User: Which surface of the target does this 63-residue minibinder cover? The target is a DUF2384 domain-containing protein from Rhodoferax sp.

Target: MPVTASVPTTQPDPGIVLAKATLKAATLLGFTGTVLGKVIGLSEASISRIGMGGRPLQPHTKEGELAALLVRTFSALDAMVGNDPQCRLAWLTSHNKALNGTPKDLMQTVQGLVLVTGYLDSMRTKI

Starting binder: MDFRKKMTPKQRKEFKRLAYALASLIEKYLAAFKKGDPEKAEKLAEEIFEVIEELEELLKEAA

Predicted structure:
Amino acid sequence: MPVTASVPTTQPDPGIVLAKATLKAATLLGFTGTVLGKVIGLSEASISRIGMGGRPLQPHTKEGELAALLVRTFSALDAMVGNDPQCRLAWLTSHNKALNGTPKDLMQTVQGLVLVTGYLDSMRTKI
Amino acid sequence: MDFRKKMTPKQRKEFKRLAYALASLIEKYLAAFKKGDPEKAEKLAEEIFEVIEELEELLKEAA
Repeated sequence: MPVTASVPTTQPDPGIVLAKATLKAATLLGFTGTVLGKVIGLSEASISRIGMGGRPLQPHTKEGELAALLVRTFSALDAMVGNDPQCRLAWLTSHNKALNGTPKDLMQTVQGLVLVTGYLDSMRTKI
Repeated sequence: MDFRKKMTPKQRKEFKRLAYALASLIEKYLAAFKKGDPEKAEKLAEEIFEVIEELEELLKEAA
């Protein structure tokens, strides 16, 4: 269904820019709203409200910090495998021996997200 | 079936630059909030918005 497209973009709201970045990264990683919610610690309903602009993603919260890590993970993965959606998906969904787990599954816990981010940062070899 | 990249090599280089900048700016943005520096946070929010717009334009061109 087409949507009336009159959305003002007059100024960047602090909570809105982080939300936009987070949603873009999740989309490029192929994450559903359910998976994104598990990664950053929000319900799927909260993710949906963020996507519609009804709720900010606050940078000073646990969710904001996890969202920043998600964007960093995307940037590091993009640097490693390029902008090929199938290569990103394969890496995220395949068992990784160095991480002892599937990166997509690991990212749905705080400790696992940190491990995946650090692993990808080390693969960049000094950014 | 063959993998096909949506982006040219030039577009991929620019996308990589923008993705890195986005992550870096977001980290600085959160740091500005922790320090209680709203003026810096507002400036960083504007930079983040601009990077997002450039990324979206690049993705639109590659589609």

Expert: It covers a mostly helical face, where the target's nonpolar V17, L18, A21, A68, V71 and F74 lie among charged residues such as K20, K24 and R72. The binder's two helices also reach the target's loop prolines P12, P14 and P59. All structures and outcomes here are computed predictions, unconfirmed by measurement. Each variant is compared with the parent, the best design so far.

User: Is binding up, down or flat after Y20T/A23W/F33M?

Expert: Far down, as predicted, with no reliable bound arrangement. All three changes are in the binder's first helix, where Y20 grazes target S75 and R124, A23 sits against target V71 and R72, and F33 covers target P14 and P59. Tryptophan may be too large for the alanine's space, though its effect is not isolated.

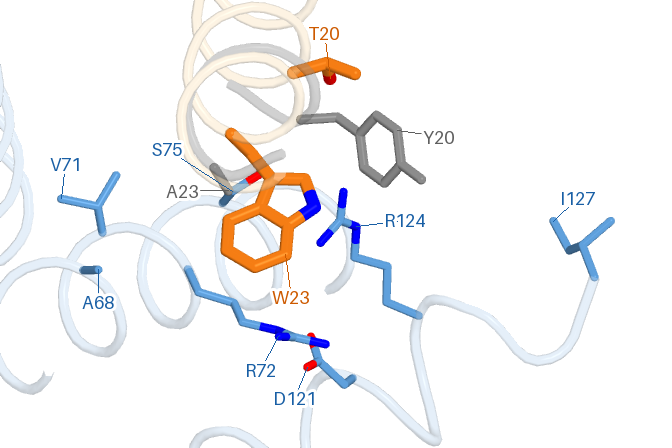
A23W and Y20T near target V71, R72, S75 and R124, with old side chains gray, new ones orange and target residues blue. These views use one predicted model apiece and draw its polar contacts as dashes; the text counts only contacts that most of the models share.

User: What is the net effect of A19V/F49W?

Expert: A large predicted loss of binding, and the model cannot settle on a complex. In the parent, binder A19 nestles against target S75 with a backbone hydrogen bond, while F49 on the second helix meets target P12. Both changes add bulk, so crowding at either site is plausible.

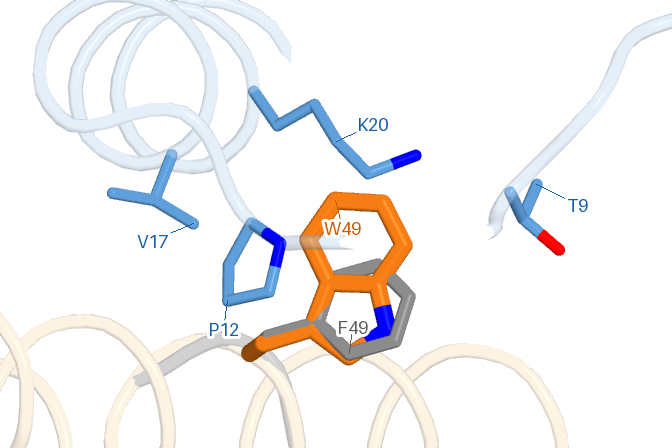
F49W, laid onto the parent's pose, near target P12, V17 and K20.

User: Would the binder hold more firmly with K16T/F33A/E56K?

Expert: No, it is expected to hold far less firmly, and its placement is uncertain. Binder K16 only skims target D78 and A79, but F33A removes the ring covering target P14 and P59. E56K turns the salt-bridge partner of target K24 into a like charge, which may repel it.

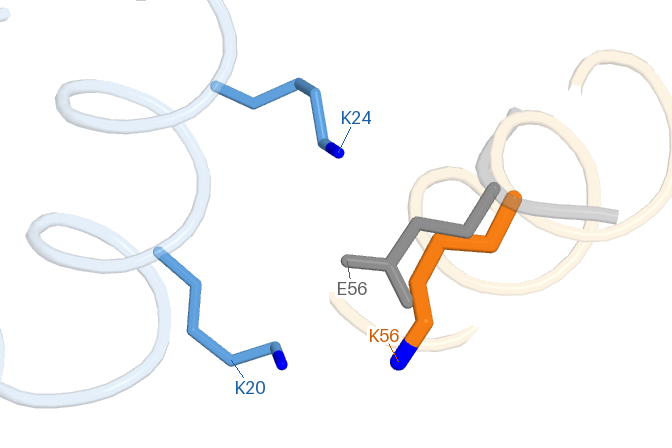
E56K, laid onto the parent's pose, near target K20 and K24.

User: Estimate whether A19F/E27D/L30Q improves, impairs or maintains binding.

Expert: It likely impairs binding severely, with no dependable complex predicted. A19F puts a ring at the close approach to target S75, E27D shortens the acid that reaches target R72, and L30Q makes the contact with target P59 and E65 polar. Any of these could unseat the first helix.

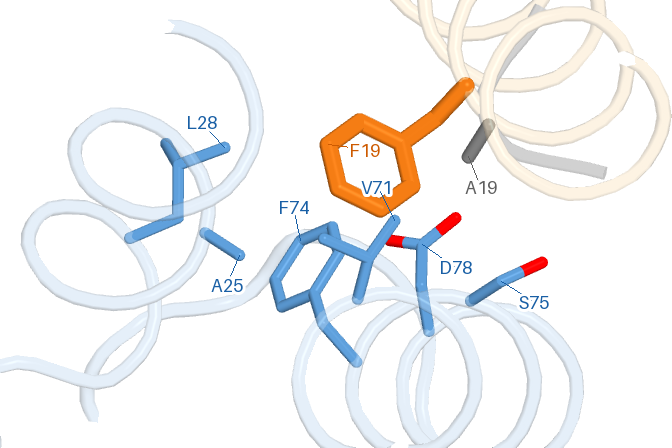
A19F among target V71, F74, S75 and D78.

User: Does K16R/I52L favour or disfavour binding?

Expert: It favours predicted binding, and this variant becomes the parent. Binder R16 skims target D78 and A79 as lysine does, and L52 rests on target K20 and A21 as isoleucine does. Elsewhere, binder I26 gains contact with target A21, while E46 loses its packing against target P12 and E56 its packing against target K24. Leucine's different branching may let the helices seat better, but neither change is tested alone.

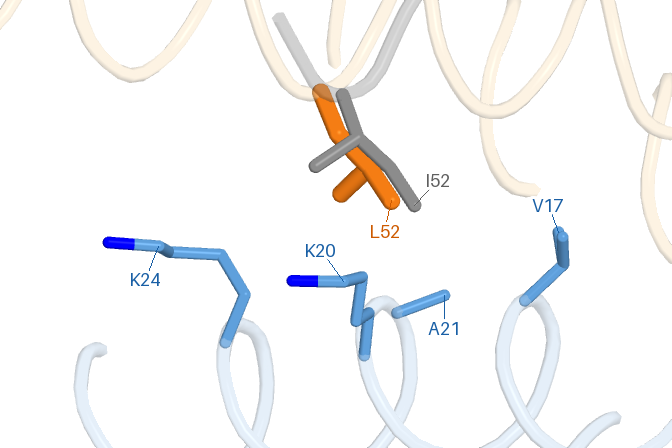
I52L beside target V17, K20, A21 and K24.

User: Up, down or flat after L22I/F33M/I48T?

Expert: Sharply down in the prediction. Binder L22 lies against target A21 and V71, which isoleucine hardly reaches. M33 trades target P14 and P59 for H60, while T48 keeps target V17. Despite some new contacts elsewhere, the hydrogen bonds from binder A19 to target S75 and from binder Y29 to the target P14 backbone disappear, suggesting that the first helix shifts.

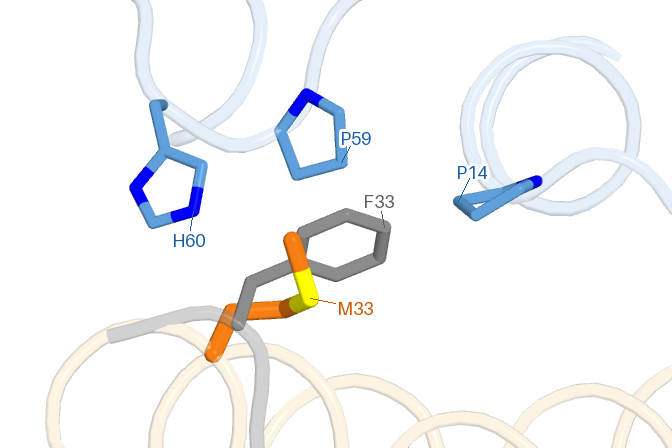
F33M near target P14, P59 and H60.

User: What net effect does L22P/E27D/L59I have?

Expert: A large computed loss of binding, leaving no trustworthy placement. Proline lacks the backbone hydrogen-bond donor a helix needs, so it probably distorts the binder where L22 meets target A21 and V71. The shorter acid opposite target R72 and the altered branching opposite target L28 may contribute.

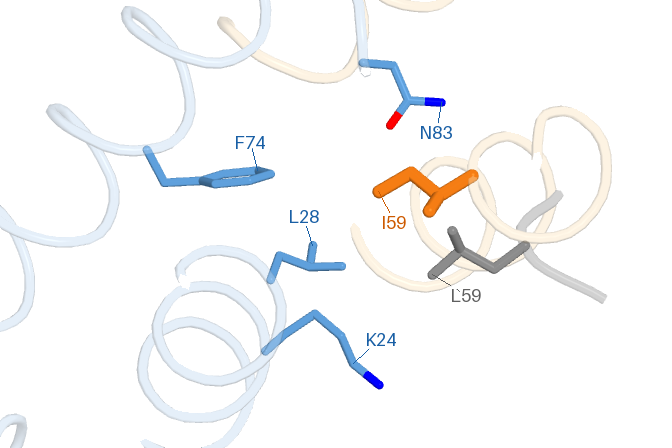
L59I near target K24, L28, F74 and N83.

User: Would M7S/E27R/L52F give a firmer hold?

Expert: No, a much weaker one is predicted, without a well-defined complex. E27R replaces the salt bridge to target R72 with two facing positive charges. M7S shortens the binder loop residue touching target N83, and L52F adds bulk against target K20 and A21. Their shares cannot be separated.

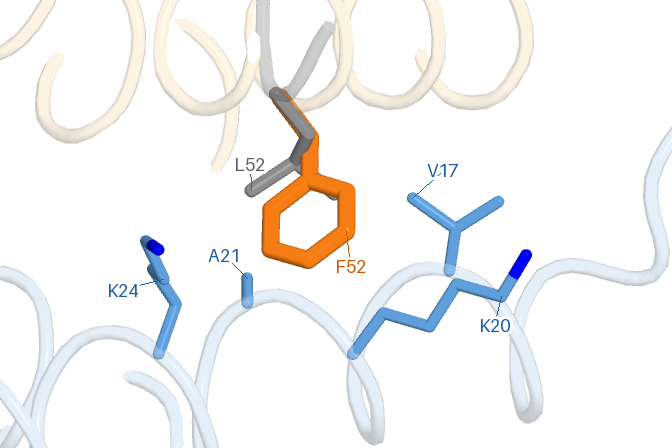
L52F beside target V17, K20, A21 and K24.

User: What is your estimate for R4E/P38E?

Expert: It likely impairs binding, according to the model. Neither the binder's loop residue R4 nor P38 in its second helix has a lasting target contact. Afterwards E4 just brushes target P85 and E38 still has no partner, so the contacts do not explain the loss.

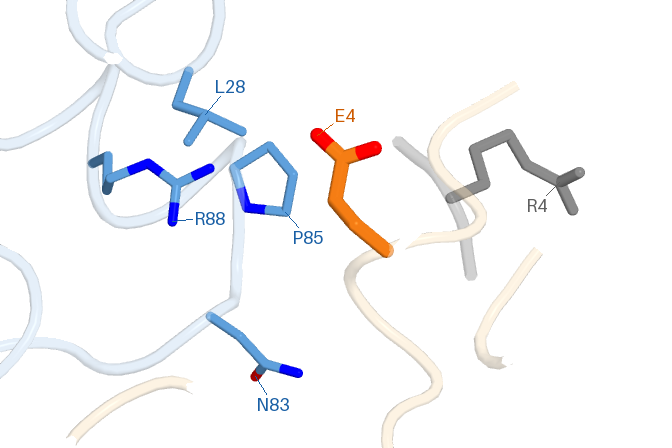
R4E, with the parent laid onto the new pose, near target N83, P85 and R88.

User: Comment on whether R4E/I26V favours binding.

Expert: It neither favours nor disfavours predicted binding, so the parent stays. Here binder E4 lies against target P85 and forms a salt bridge with target R88. Binder I26 touches target L18, A21, A68 and V71, whereas valine keeps only A68, and binder L30 picks up target L18 and A68. Gains and losses may cancel.

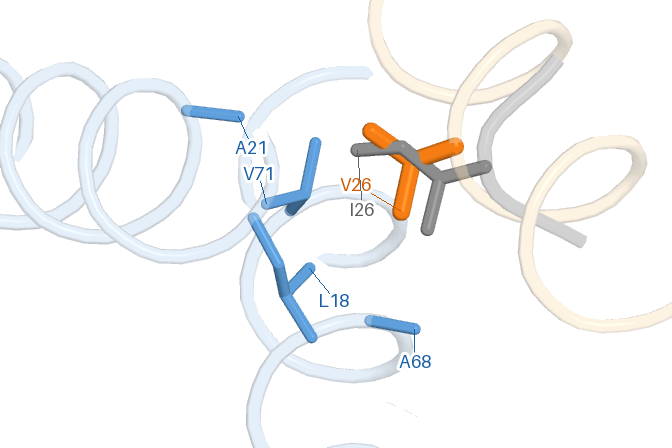
I26V among target L18, A21, A68 and V71.

User: Is binding up, down or flat with I26V/Y29F/F49L?

Expert: Up, as modelled, and this variant is the new parent. Binder F49 only grazes target K20 in the previous parent, whereas L49 settles against target P12 and V17. F29 gives up the hydrogen bond to the target P14 backbone but still covers P14 and P59. V26 again keeps only target A68, while binder L30 gains target L18 and binder L22 loses target A21. Leucine's fit on a nonpolar patch is a plausible reason, though the gain belongs to the three changes together.

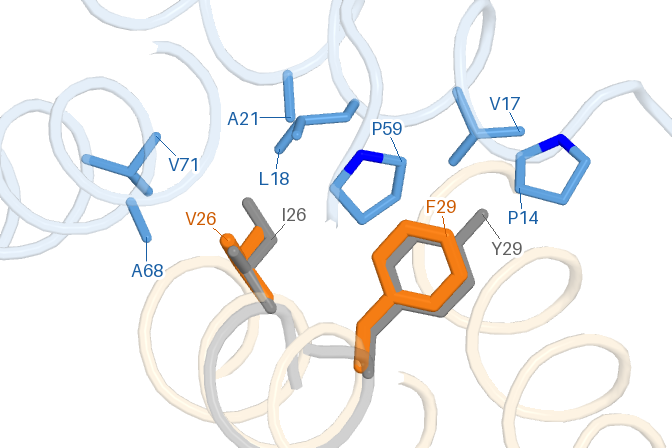
I26V and Y29F near target P14, L18, P59, A68 and V71.

User: What is the net effect of altering this parent by P38E/L59E?

Expert: No net effect on binding is predicted, and the changes are not kept. Binder position 38 stays clear of the target. At 59, a nonpolar contact with target L28 gives way to a salt bridge with target K24, perhaps an even trade. Binder Y20 also gains contact with target R124.

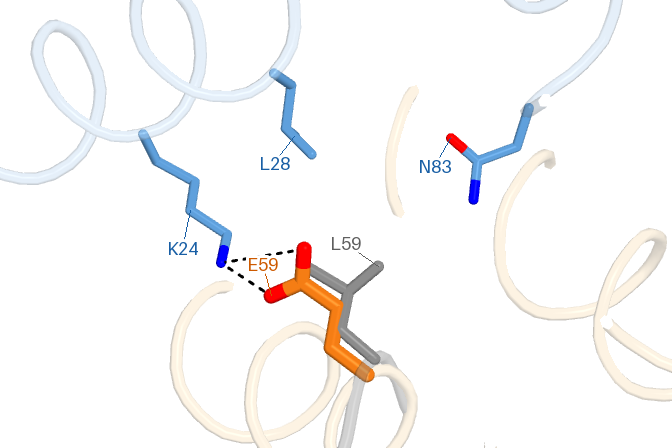
L59E near target K24, L28 and N83.

User: Would Y20S/L59K hold the target more firmly?

Expert: No, less firmly, the model suggests. Binder Y20 lightly touches target S75 and R124, and serine retains only the touch on S75. K59 loses target L28 and finds no stable replacement. Unlike glutamate, lysine cannot pair with target K24, which may leave that loss uncompensated.

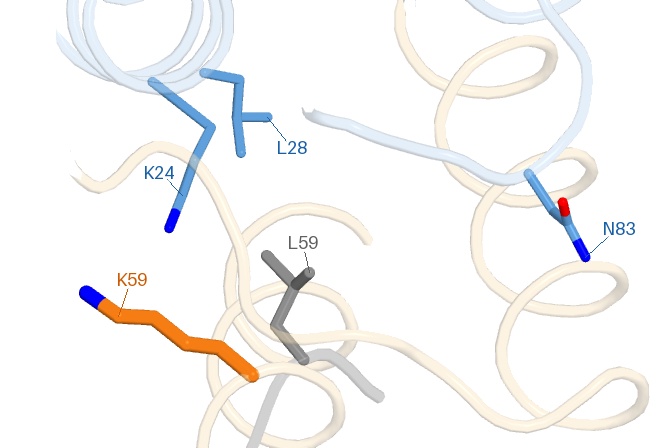
L59K near target K24, L28 and N83.

User: Does R16N/A23I/E27D improve, impair or maintain binding?

Expert: It is expected to impair binding greatly, and no convincing complex emerges. Binder R16 has only a glancing contact with target D78, but A23 lies against target V71 and E27 pairs with target R72. As in earlier variants, a larger residue at 23 may crowd the interface and aspartate at 27 may fall short.

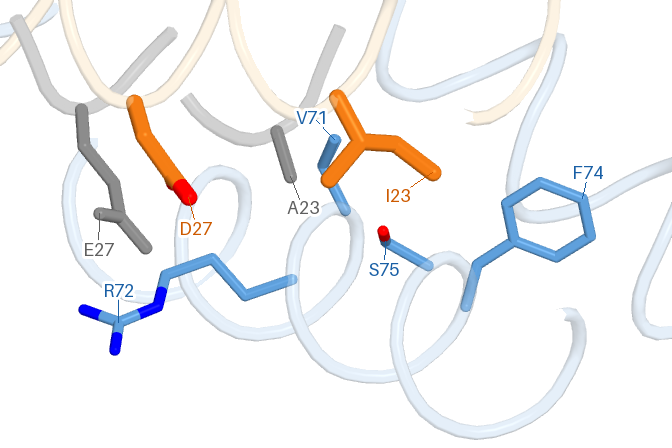
A23I and E27D near target V71, R72, F74 and S75.

User: Is F15I/A45Y favourable or unfavourable?

Expert: It strongly disfavours computed binding, and the binder's position is unresolved. In the first helix, F15 spans target L28, F74, D78 and N83, a site isoleucine may fill poorly. In the second, A45 faces target V17, where tyrosine may lack room.

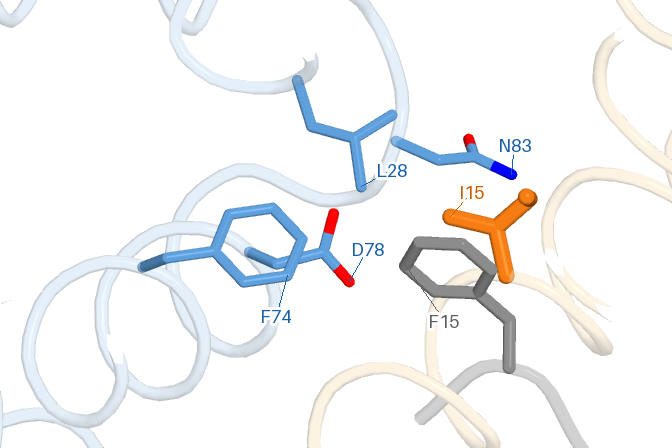
F15I among target L28, F74, D78 and N83.

User: Up, down or flat for I48F/L49I/E56W?

Expert: Predicted binding is far down, with no credible docking. Binder I48 and L49 share target V17, and L49 also reaches target P12, so a ring and a new branch point could spoil their fit. E56W also removes the charge that pairs with target K24.

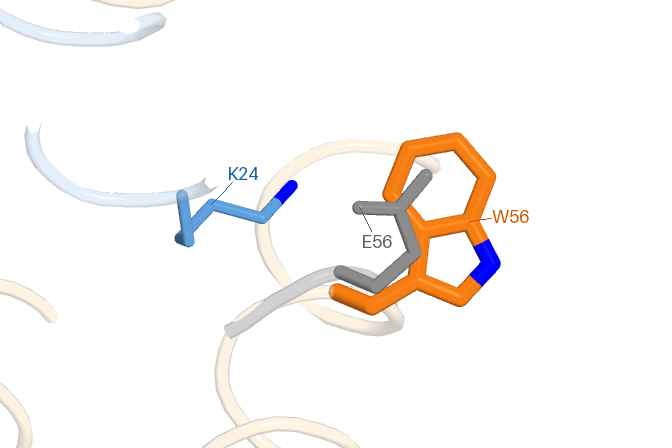
E56W, laid onto the parent's pose, beside target K24.

User: What is the net result of L30K/E46K/L49D?

Expert: A net loss in modelled binding. Binder L30 contacts target L18, P59 and E65, whereas K30 forms a salt bridge with E65 and touches target A68. D49 exchanges target P12 and V17 for a salt bridge with target K20. K46 leans on target P12, which E46 only brushes, and binder E27 loses target R72. The new charge pairs apparently do not repay the lost nonpolar contacts and that broken bridge.

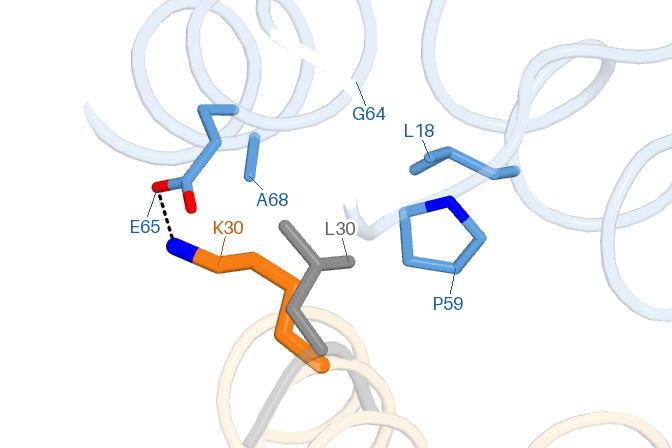
L30K near target L18, P59, E65 and A68.

User: With F33Y/E42D, would the hold be firmer?

Expert: No, it is predicted to be about as firm, and the parent stays. Binder Y33 keeps a ring on target P14 and P59 and adds H60. In the second helix, D42 still touches target Q11 but lacks the hydrogen bond that E42 makes. These differences may be small or may offset each other.

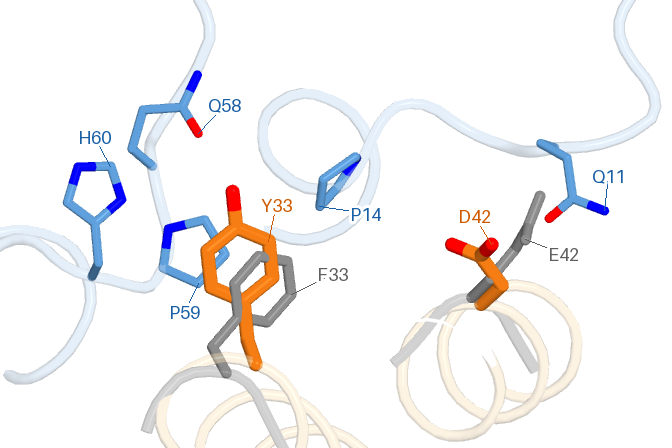
F33Y and E42D near target Q11, P14, P59 and H60.

User: Estimate the effect of F33A/E42S.

Expert: It likely impairs binding, by the prediction. Binder A33 keeps target P59 and gains a backbone hydrogen bond to target H60, but loses P14. S42 scarcely reaches target Q11, so that hydrogen bond goes, while binder L30 gains target A68. Since F33Y/E42D also loses the Q11 bond at no evident cost, the missing ring is the likelier cause.

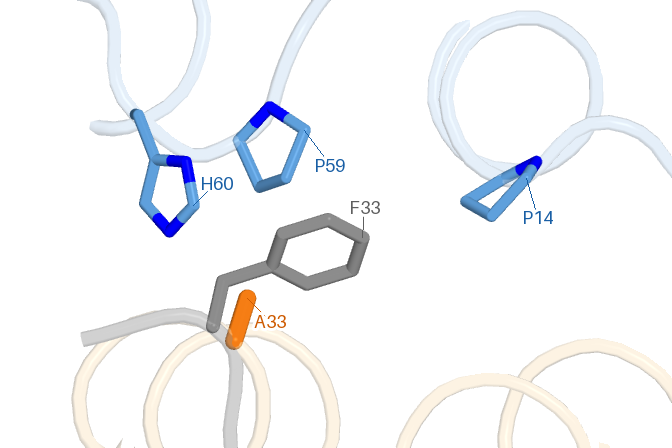
F33A near target P14, P59 and H60.

User: Which design comes out best overall?

Expert: The one carrying K16R/I26V/Y29F/F49L/I52L, which is predicted to bind better than the start and has a confidently modelled interface.

Final binder: MDFRKKMTPKQRKEFRRLAYALASLVEKFLAAFKKGDPEKAEKLAEEILEVLEELEELLKEAA

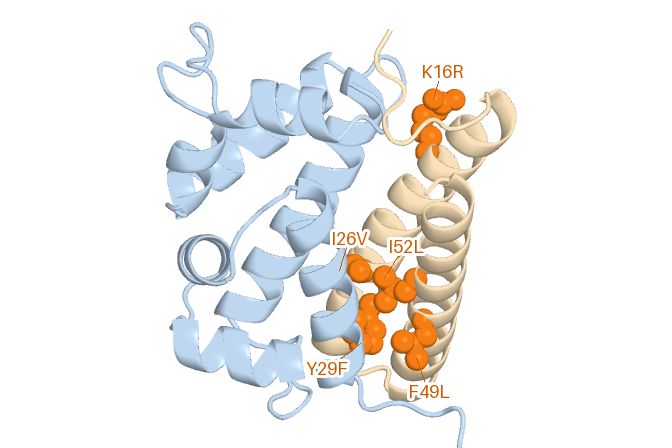
The whole final complex, with the target pale blue, the binder pale orange and the side chains that differ from the start as orange spheres.

User: What does this target want from a binder?

Expert: The predictions favour a closely fitted nonpolar face, although every variant combines changes, so single-position preferences are inferences. On the binder's first helix, that means an aromatic ring at 15 against target L28 and F74, rings at 29 and 33 over target P14 and P59, and small alanines at 19 and 23 beside target S75 and V71. Aliphatic residues at 22, 26 and 30 cover target V71, A68 and L18.

On the second helix, they favour a small A45 and aliphatic I48 and L49 around target V17, with L52 against target K20 and A21. Binder glutamates at 27 and 56 pair with target R72 and K24, and position 59 appears to accept leucine or glutamate.

The predictions argue against bulk at binder positions 19, 23 and 45, proline within the first helix, and losing the ring at 15 or 33. They also discourage shortening the acid at 27, positive charges at 27, 56 or 59, and trading the leucines at 30 and 49 for charged residues, even when new salt bridges form.